# Designing an antibody against a bacterial multi-ubiquitin protein

The target is a bacterial multi-ubiquitin domain-containing protein, or possibly one domain of it.

Target sequence: MAKDIITYFVDGEEQTTEEHKLTVAQILENAGFTPATDYILTRQNGHHDFTDYNQEVPLRNGEKFTTRFIGVTPTSWVK

Its binding site spans loops and strands and is met by an antibody Fv.

Starting design: VH: QVQLQQPGAELVKPGASVKLSCKASGYITDGTLIHWVKQRPGHGLEWIGEINLSNGITNYNEKIQKKATLTADKSSSTAFMQLSSLTSEDSAVYYCARDLGQDYFDVWGAGTTVTVSS VL: DILLTQSPAILSVSPGERVSFSCRASQSVSIFLHWYQQRTNGSPRLLIKYADELASGIPSRFSGSGSGTDFTLSINSVESEDIANYYCQQSYDYPWTFGSGTKLEIK

The two are predicted to dock like this:
């Protein structure tokens, strides 16, 4: 009873948790998308874009997310 | 504050169609879902479906989908539900409700009473 | 479809008493069970989200408990303004469903 494992996917990569909810930031960073604010998380069911990184997102087994990069690509410059 | 504005009543004839509106005002996100819920006297609450206000993607209760069509107008933050081929069993109060992607209804409209009479 | 069975259909209590509402799901809904209050001629209002979390603006006399299939809404000291119908709702699986409701009456 205490150790239900929830499996979900971010960009097709398997993630696991014991938590019924994680924040948007946690979902992104646990999947290696850092800083979370460089990405938009989308839940495929309903095609729901999450823009509040502190919002808790409910997790069900088999939940599928995708990411989109919105950060700034560094450029080099000459003094 | 967030409000969902619905017209109070619609009187329609059997076999006709009606289009119900739900205008959201206040805090709206790209992830805002509008759900529709039917309440008949003595029959409790029935979930009809949901629509994303920003992109128009829908998800229907399979047994209700043939009756209802959900649409959205992003520019006015308004969701619509069209009910077709109305019968007396469609007489009910129809609520819209807000879901910010957390899968519960935190704001409800006041409901539209639809009366289908010969 | 996940059936939510609420019991009893009617609760009749005196002001100040503790009251509990039961909701039983036909299969596990994990913690994705929410409670709403609907006063006569009113629209539903969220009371409890995720089985046990009090919604914003809801008095602390309301509480929720349970997970899986058995859920309880409680009012620890009933007030006259609590006269209403109470509904549970699951969002674990589509289609989302509501219980049949429990009416609270104050003697």
């Amino acid at each position: 009873m205490a150790k239900d494992i929830i499996t979900y996917f971010v960009d097709g990569e398997e993630q696991t948790t014991e938590e019924h909810k994680l924040t948007v930031a946690q979902i992104l960073e646990n999947a290696g998308f850092t800083p979370a604010t460089d990405y938009i998380l989308t839940r495929q069911n309903g095609h729901h874009d999450f823009t509040d990184y502190n919002q808790e997102v409910p997790l069900r087994n088999g939940e599928k997310f995708t990411t989109r990069f919105i950060g700034v690509t560094p450029t080099s410059w000459v003094k | 504050q967030v409000q969902l504005q619905q017209p109070g009543a619609e009187l329609v004839k059997p076999g006709a169609s009606v289009k119900l509106s739900c205008k959201a005002s206040g805090y709206i996100t790209d992830g805002t879902l509008i759900h529709w819920v039917k309440q008949r006297p003595g029959h409790g609450l029935e979930w009809i479906g949901e629509i994303n206000l920003s992109n128009g993607i829908t998800n229907y209760n399979e047994k209700i989908q043939k009756k209802a069509t959900l649409t959205a107008d992003k520019s006015s933050s308004t969701a619509f539900m069209q009910l077709s081929s109305l019968t007396s069993e469609d007489s009910a109060v129809y609520y819209c409700a807000r879901d910010l992607g957390q899968d519960y209804f935190d704001v409800w409209g006041a409901g539209t009473t639809v009366t289908v009479s010969s | 479809d996940i059936l939510l069975t609420q019991s009893p259909a009617i609760l009749s209590v005196s002001p100040g008493e503790r009251v509990s509402f039961s909701c039983r799901a036909s299969q596990s809904v994990s913690i994705f069970l929410h409670w709403y209050q609907q006063r006569t001629n009113g629209s539903p209002r969220l009371l409890i989200k995720y089985a046990d979390e009090l919604a914003s603006g809801i008095p602390s006399r309301f509480s929720g408990s349970g997970s899986g299939t058995d859920f309880t809404l409680s009012i620890n000291s009933v007030e006259s303004e609590d006269i209403a119908n109470y509904y549970c709702q699951q969002s674990y699986d589509y289609p989302w469903t509501f219980g049949s409701g429990t009416k609270l009456e104050i003697k």

The site includes His20 and Lys21, Arg43, the loop from Asn45 to Thr51, and most residues from Gln55 to Arg60. Target residues carry no prefix, while H: and L: mark the antibody's heavy and light chains, each numbered sequentially. All structures and binding effects here come from calculation, not experiment. Each variant is built from and compared with the best design so far, called the reference.

## Around the Asn45–His48 loop

H:Asn55 hydrogen-bonds to the His47 backbone. What follows from changing H:asparagine 55 to leucine?

Result: Predicted affinity is about the same, and the reference stands. The leucine rests against His47, and L:Tyr50 gains contact with Pro58. Packing may offset the lost hydrogen bond.

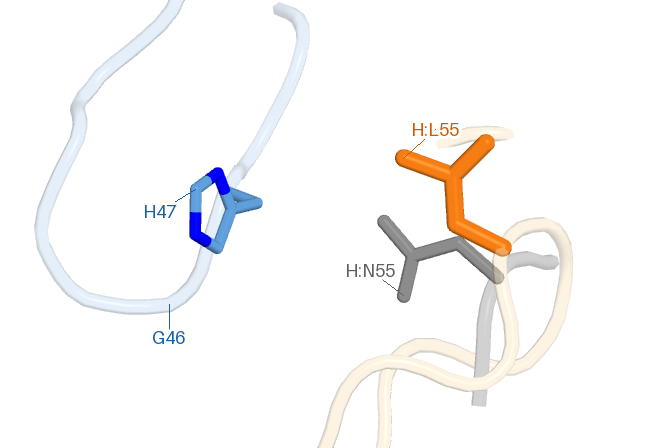
H:asparagine 55 to leucine beside Gly46 and His47, with the old side chain gray, the new one orange and target residues blue. These views use one predicted model apiece and draw its polar contacts as dashes; the text counts only contacts that most of the models share.

The H:Gly31 backbone hydrogen-bonds to His48, and L:Tyr94 touches Asn45. How do H:glycine 31 to glutamate and L:tyrosine 94 to proline fare together?

Result: The calculation disfavors the pair. No reliable pose emerges, so contacts cannot explain why.

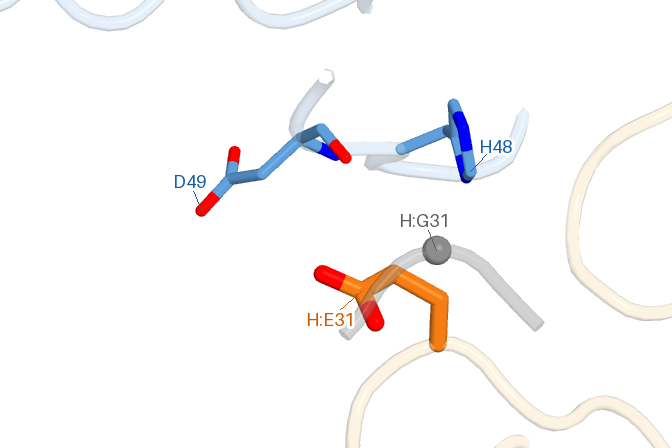
H:glycine 31 to glutamate beside His48 and Asp49.

H:Ile57 lies against His47. What does H:isoleucine 57 to serine do?

Result: Predicted affinity hardly moves, and isoleucine stays. Serine only grazes His47, suggesting that the isoleucine's packing contributes little.

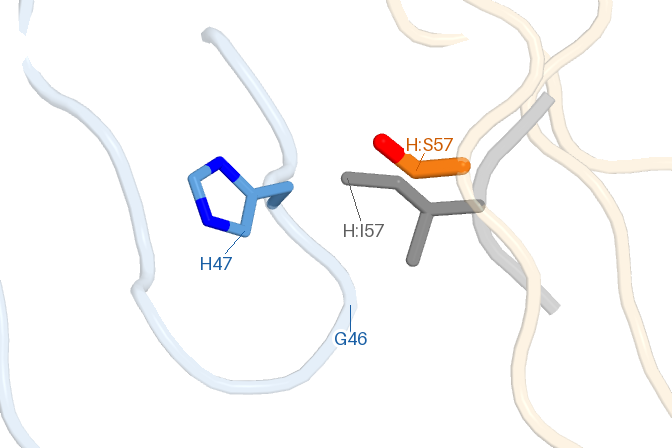
H:isoleucine 57 to serine beside Gly46 and His47.

Consider H:isoleucine 57 to tyrosine, again at His47, with L:isoleucine 31 to valine, where the isoleucine touches His20 and Lys21. What happens?

Result: This better predicted binder becomes the reference. H:Tyr57 covers Gly46 and His47, while L:Val31 keeps only His20. H:Leu33 now touches Gly46, and H:Asn52 hydrogen-bonds to the Gly46 and His47 backbone. The broad ring may seat this loop against the heavy chain, though neither substitution is tested alone.

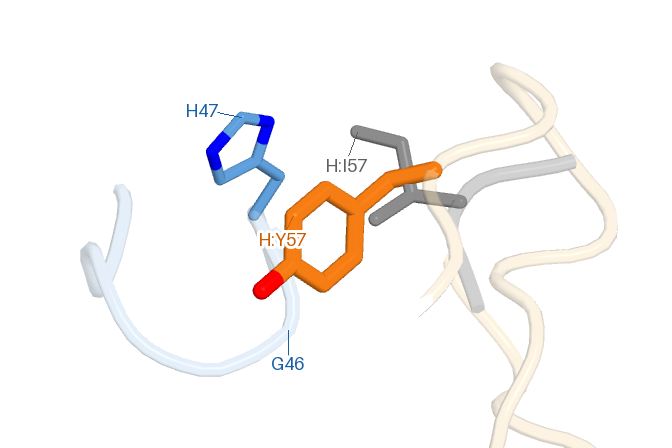
H:isoleucine 57 to tyrosine beside Gly46 and His47.

## Gly46, His47 and the Pro58–Arg60 stretch

H:Tyr57 covers Gly46 and His47, L:Tyr50 touches Lys21 and Pro58, and the L:Ser91 backbone bonds to Arg60. What comes of H:tyrosine 57 to phenylalanine, L:tyrosine 50 to isoleucine and L:serine 91 to asparagine?

Result: Predicted affinity is lower. H:Phe57 and L:Asn91 preserve the old contacts, but L:Ile50 loses Lys21 and H:Asp103 loses Pro58. Thinner packing there is a plausible cause.

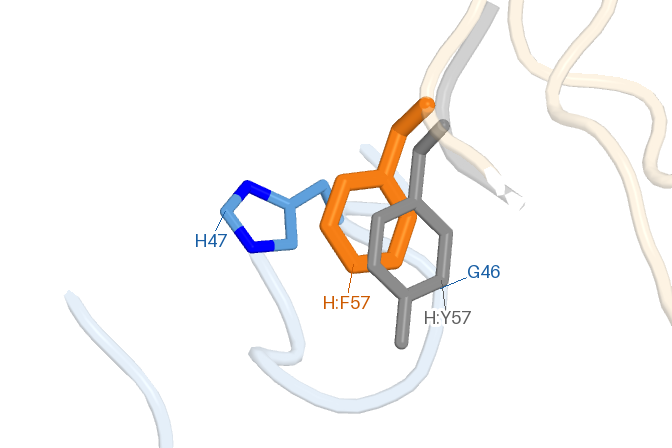
H:tyrosine 57 to phenylalanine beside Gly46 and His47.

L:Phe32 lies across Pro58, Leu59 and Arg60. What is the effect of adding a hydroxyl, through L:phenylalanine 32 to tyrosine?

Result: The variant is a poorer predicted binder. Tyrosine still touches Pro58 and Arg60 and hydrogen-bonds to the His20 and Leu59 backbones, while H:Leu33 leaves Gly46. Stripping water from the hydroxyl may cost more than these bonds repay.

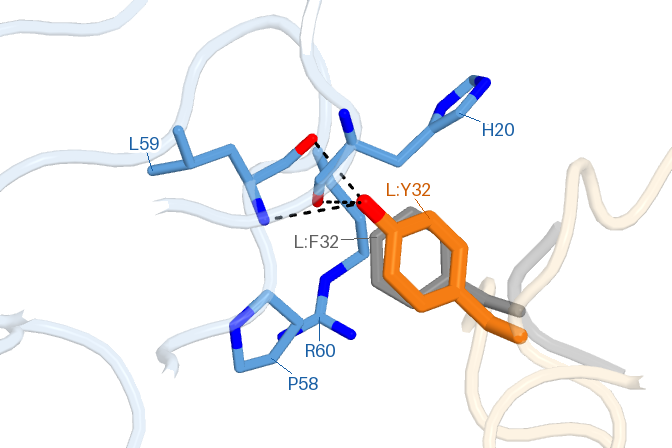
L:phenylalanine 32 to tyrosine among His20, Pro58, Leu59 and Arg60.

H:Leu33 touches Gly46, H:Tyr57 covers Gly46 and His47, and L:Glu53 forms a salt bridge with Lys21. What about H:leucine 33 to glycine, H:tyrosine 57 to asparagine and L:glutamate 53 to glutamine?

Result: Predicted affinity is far lower, and the pose is too uncertain to read. Removing loop packing and a charge pair together may be responsible.

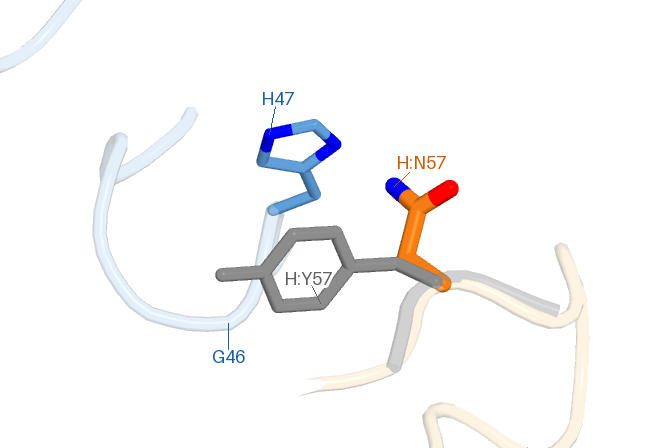
H:tyrosine 57 to asparagine beside Gly46 and His47, with the variant overlaid on the reference pose.

H:Asn52 bonds to the Gly46 and His47 backbone, and L:Phe32 spans Pro58 to Arg60. How do H:asparagine 52 to leucine and L:phenylalanine 32 to glutamine compare with the reference?

Result: They are disfavored by the calculation. The pose shifts, leaving H:Leu52 brushing Gly46 and His48, and L:Gln32 bonded to the Leu59 backbone. New hydrogen bonds reach Asn45 and Gly46, but those from H:Gly31 to His48 and H:Asn55 to His47 disappear. Leucine's side chain cannot hydrogen-bond and glutamine gives up nonpolar packing, so either could contribute.

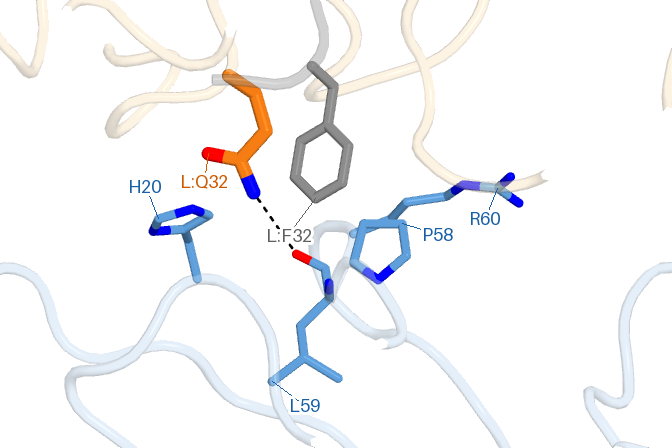
L:phenylalanine 32 to glutamine among His20, Pro58, Leu59 and Arg60.

## The CDR3 loops at Gln55 and Arg60

The H:Leu100 backbone bonds to His48 and Gln55, while Arg60 meets the L:Ser91 backbone and L:Tyr92. What follows from H:leucine 100 to phenylalanine, L:serine 91 to aspartate and L:tyrosine 92 to threonine?

Result: Predicted affinity is lower. L:Asp91 adds a salt bridge to Arg60, but L:Thr92 scarcely reaches that arginine, H:Phe100 loses the His48 bond, and H:Asp103 leaves Pro58. These losses apparently outweigh the new charge pair.

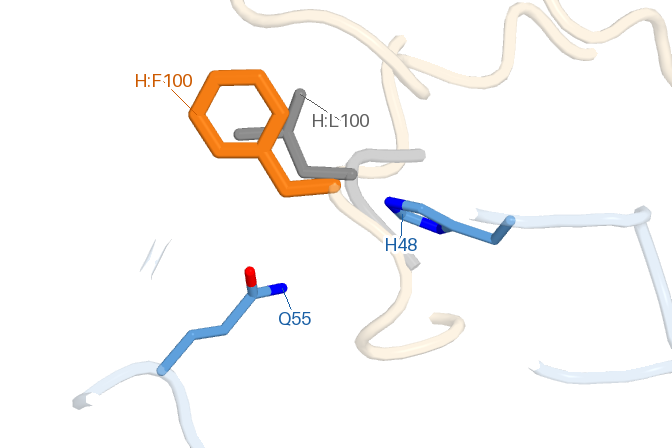
H:leucine 100 to phenylalanine beside His48 and Gln55.

L:Tyr92 rests on Arg60. What does L:tyrosine 92 to aspartate do alone?

Result: The calculation shows no clear preference, so tyrosine stays. Aspartate makes a salt bridge and a backbone hydrogen bond with Arg60, but H:Leu33 and H:Asn52 lose Gly46, and L:Phe32 loses Leu59. Gains and losses seem to cancel.

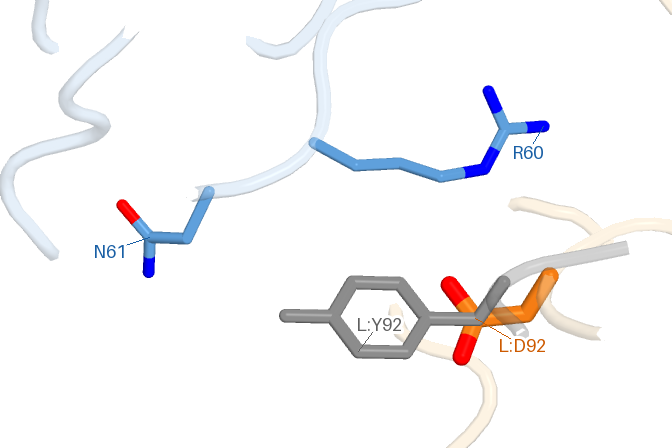
L:tyrosine 92 to aspartate beside Arg60 and Asn61.

H:Gly31 bonds to His48, H:Tyr57 covers Gly46 and His47, and H:Gln102 touches Gln55 and bonds to the Glu56 backbone. How do H:glycine 31 to asparagine, H:tyrosine 57 to leucine and H:glutamine 102 to phenylalanine fare?

Result: This is a far poorer predicted binder. In a shifted pose, H:Asn31 touches His48 and bonds to the Asp49 backbone, H:Phe102 keeps only Gln55, and H:Leu57 makes no lasting contact. H:Asn52 and H:Asn55 release His47, so a loosened hold on that loop is a likely cause.

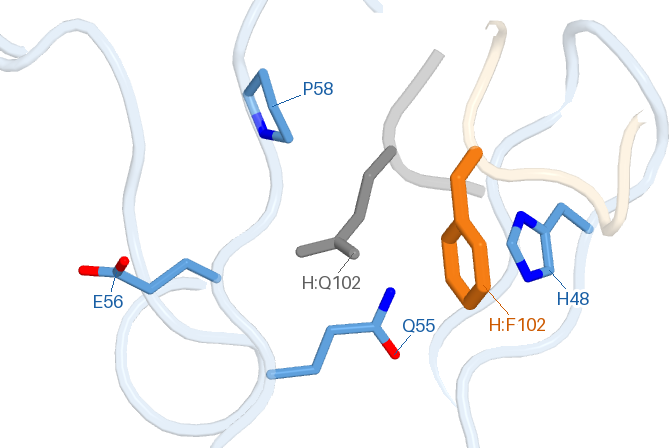
H:glutamine 102 to phenylalanine among His48, Gln55, Glu56 and Pro58.

H:Gln102 meets Gln55 and Glu56, L:Phe32 spans Pro58 to Arg60, and L:Asp93 has no stable target partner. What comes of H:glutamine 102 to aspartate, L:phenylalanine 32 to leucine and L:aspartate 93 to asparagine?

Result: The set is favored by the calculation and becomes the reference. H:Asp102 only skims Gln55, Glu56 and Pro58, L:Leu32 touches Pro58 and Arg60, and L:Asn93 remains unengaged. The L:Tyr92 backbone gains a bond to Arg60. A smaller nonpolar residue at L:32 may let Arg60 settle, but the contacts do not establish which substitution helps.

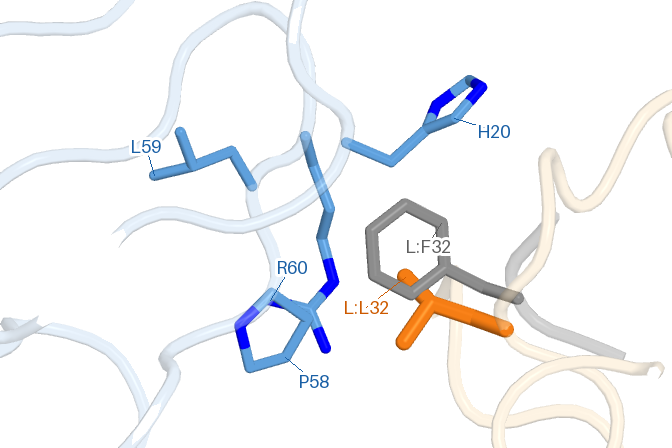
L:phenylalanine 32 to leucine among His20, Pro58, Leu59 and Arg60.

## The His20–Lys21 patch

L:Val31 touches only His20. What is the effect of L:valine 31 to phenylalanine?

Result: Predicted affinity is higher, making this the reference. The ring reaches His20, Lys21 and Pro58, and probably helps by covering their rings and aliphatic carbons. L:Ser30 loses its His20 hydrogen bond, while L:Glu53 no longer sits near the like-charged Glu56.

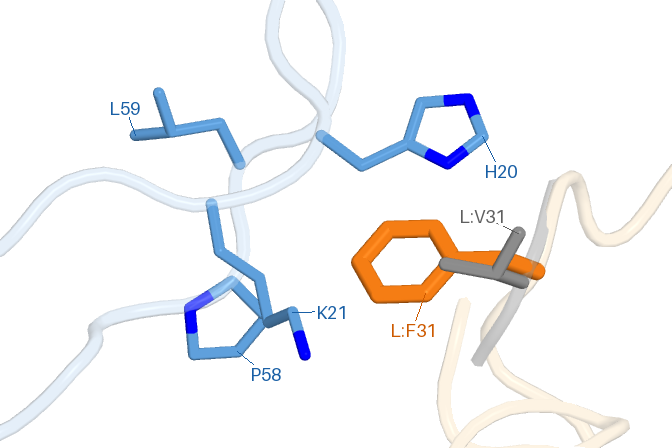
L:valine 31 to phenylalanine among His20, Lys21, Pro58 and Leu59.

L:Tyr50 touches Lys21 and Pro58, and L:Glu53 pairs with Lys21's charge. What about L:tyrosine 50 to leucine with L:glutamate 53 to tyrosine?

Result: Predicted affinity is similar, and the reference stands. L:Leu50 keeps Pro58, L:Tyr53 lies against Lys21 as L:Phe31 leaves it, and H:Asp102 gains Gln55 and Pro58 contacts. These may compensate for the lost salt bridge.

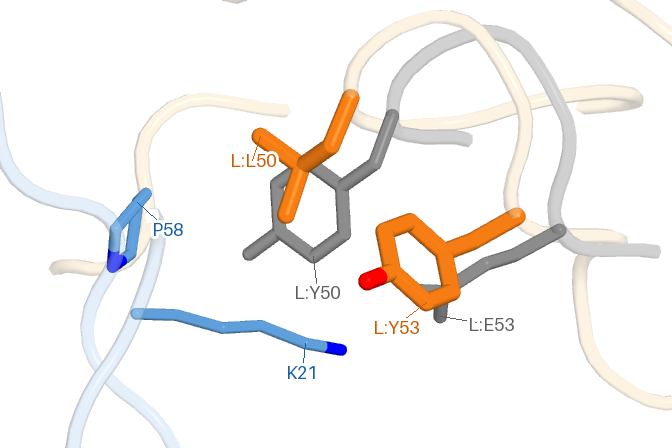
L:tyrosine 50 to leucine and L:glutamate 53 to tyrosine beside Lys21 and Pro58.

## Arg43, His48 and Arg60

The H:Gly101 backbone hydrogen-bonds to Arg43. What does H:glycine 101 to serine do?

Result: The calculation disfavors it. Serine presses against His48 and Phe50, and the Arg43 bond disappears, as do those from H:Leu100 to His48 and H:Asn52 to His47. Even a small side chain seems to crowd this spot.

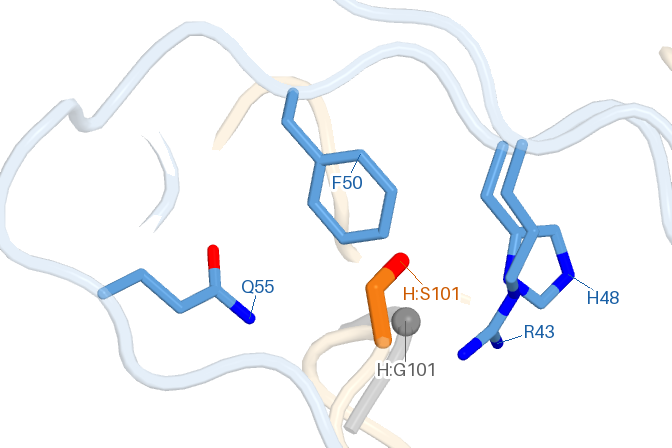
H:glycine 101 to serine among Arg43, His48, Phe50 and Gln55.

H:Thr32 has no consistent target contact, and L:Ser30 just brushes His20. What follows from H:threonine 32 to valine with L:serine 30 to isoleucine?

Result: The pair gives a better predicted binder and becomes the reference. L:Ile30 leans on Arg60, H:Val32 grazes His48, and H:Asp102 hydrogen-bonds to Gln55, although L:Glu53 again nears Glu56. Nonpolar packing along the arginine may help, but neither substitution is isolated.

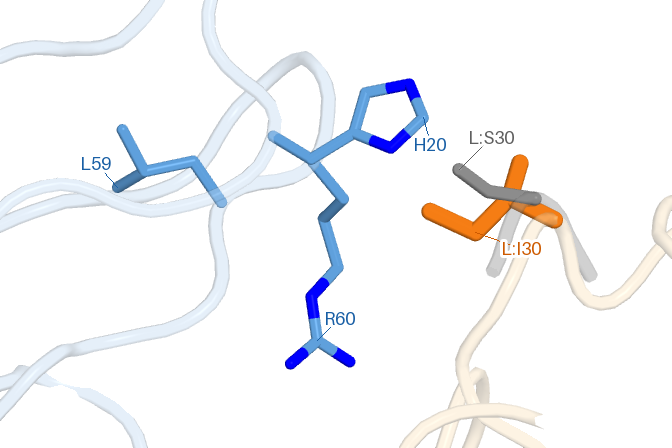
L:serine 30 to isoleucine beside His20, Leu59 and Arg60.

## The whole interface

This last reference is the best overall, with far higher predicted affinity than the start and a confidently modelled interface. It carries H:Val32, H:Tyr57, H:Asp102, L:Ile30, L:Phe31, L:Leu32 and L:Asn93.

Final design: VH: QVQLQQPGAELVKPGASVKLSCKASGYITDGVLIHWVKQRPGHGLEWIGEINLSNGYTNYNEKIQKKATLTADKSSSTAFMQLSSLTSEDSAVYYCARDLGDDYFDVWGAGTTVTVSS VL: DILLTQSPAILSVSPGERVSFSCRASQSVIFLLHWYQQRTNGSPRLLIKYADELASGIPSRFSGSGSGTDFTLSINSVESEDIANYYCQQSYNYPWTFGSGTKLEIK

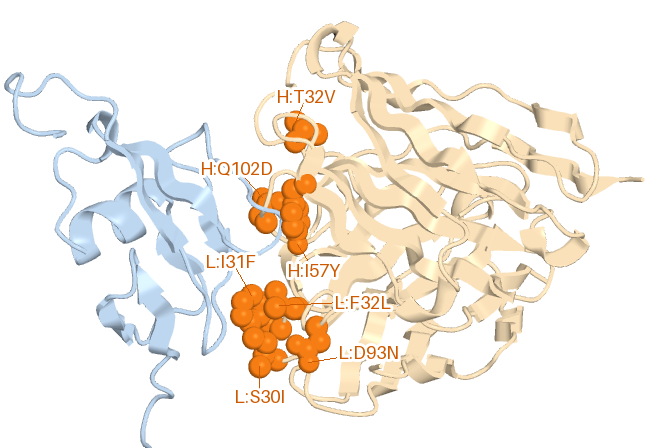
The final complex, with the target pale blue, the binder pale orange and side chains that differ from the start as orange spheres.

At Gly46 and His47, the predictions favor packing from H:Tyr57 and H:Leu33, with H:Asn52 bonding to the target backbone, although this evidence comes from combined substitutions. They favor glycine at H:101, whose backbone meets Arg43. Nearby, the H:Leu100 backbone holds His48 and Gln55, and H:Asp103, never varied, forms salt bridges with Arg43 and Arg60.

On the light chain, the predictions favor an aromatic ring at L:31 across His20, Lys21 and Pro58, flanked by nonpolar residues at L:30 and L:32 for Arg60 and Pro58. They argue against polar groups at L:32, crowding at H:101 and combinations that loosen the Gly46–His48 loop. Extra salt bridges to Arg60 bring no predicted gain in the variants tried, where other contacts are lost in exchange.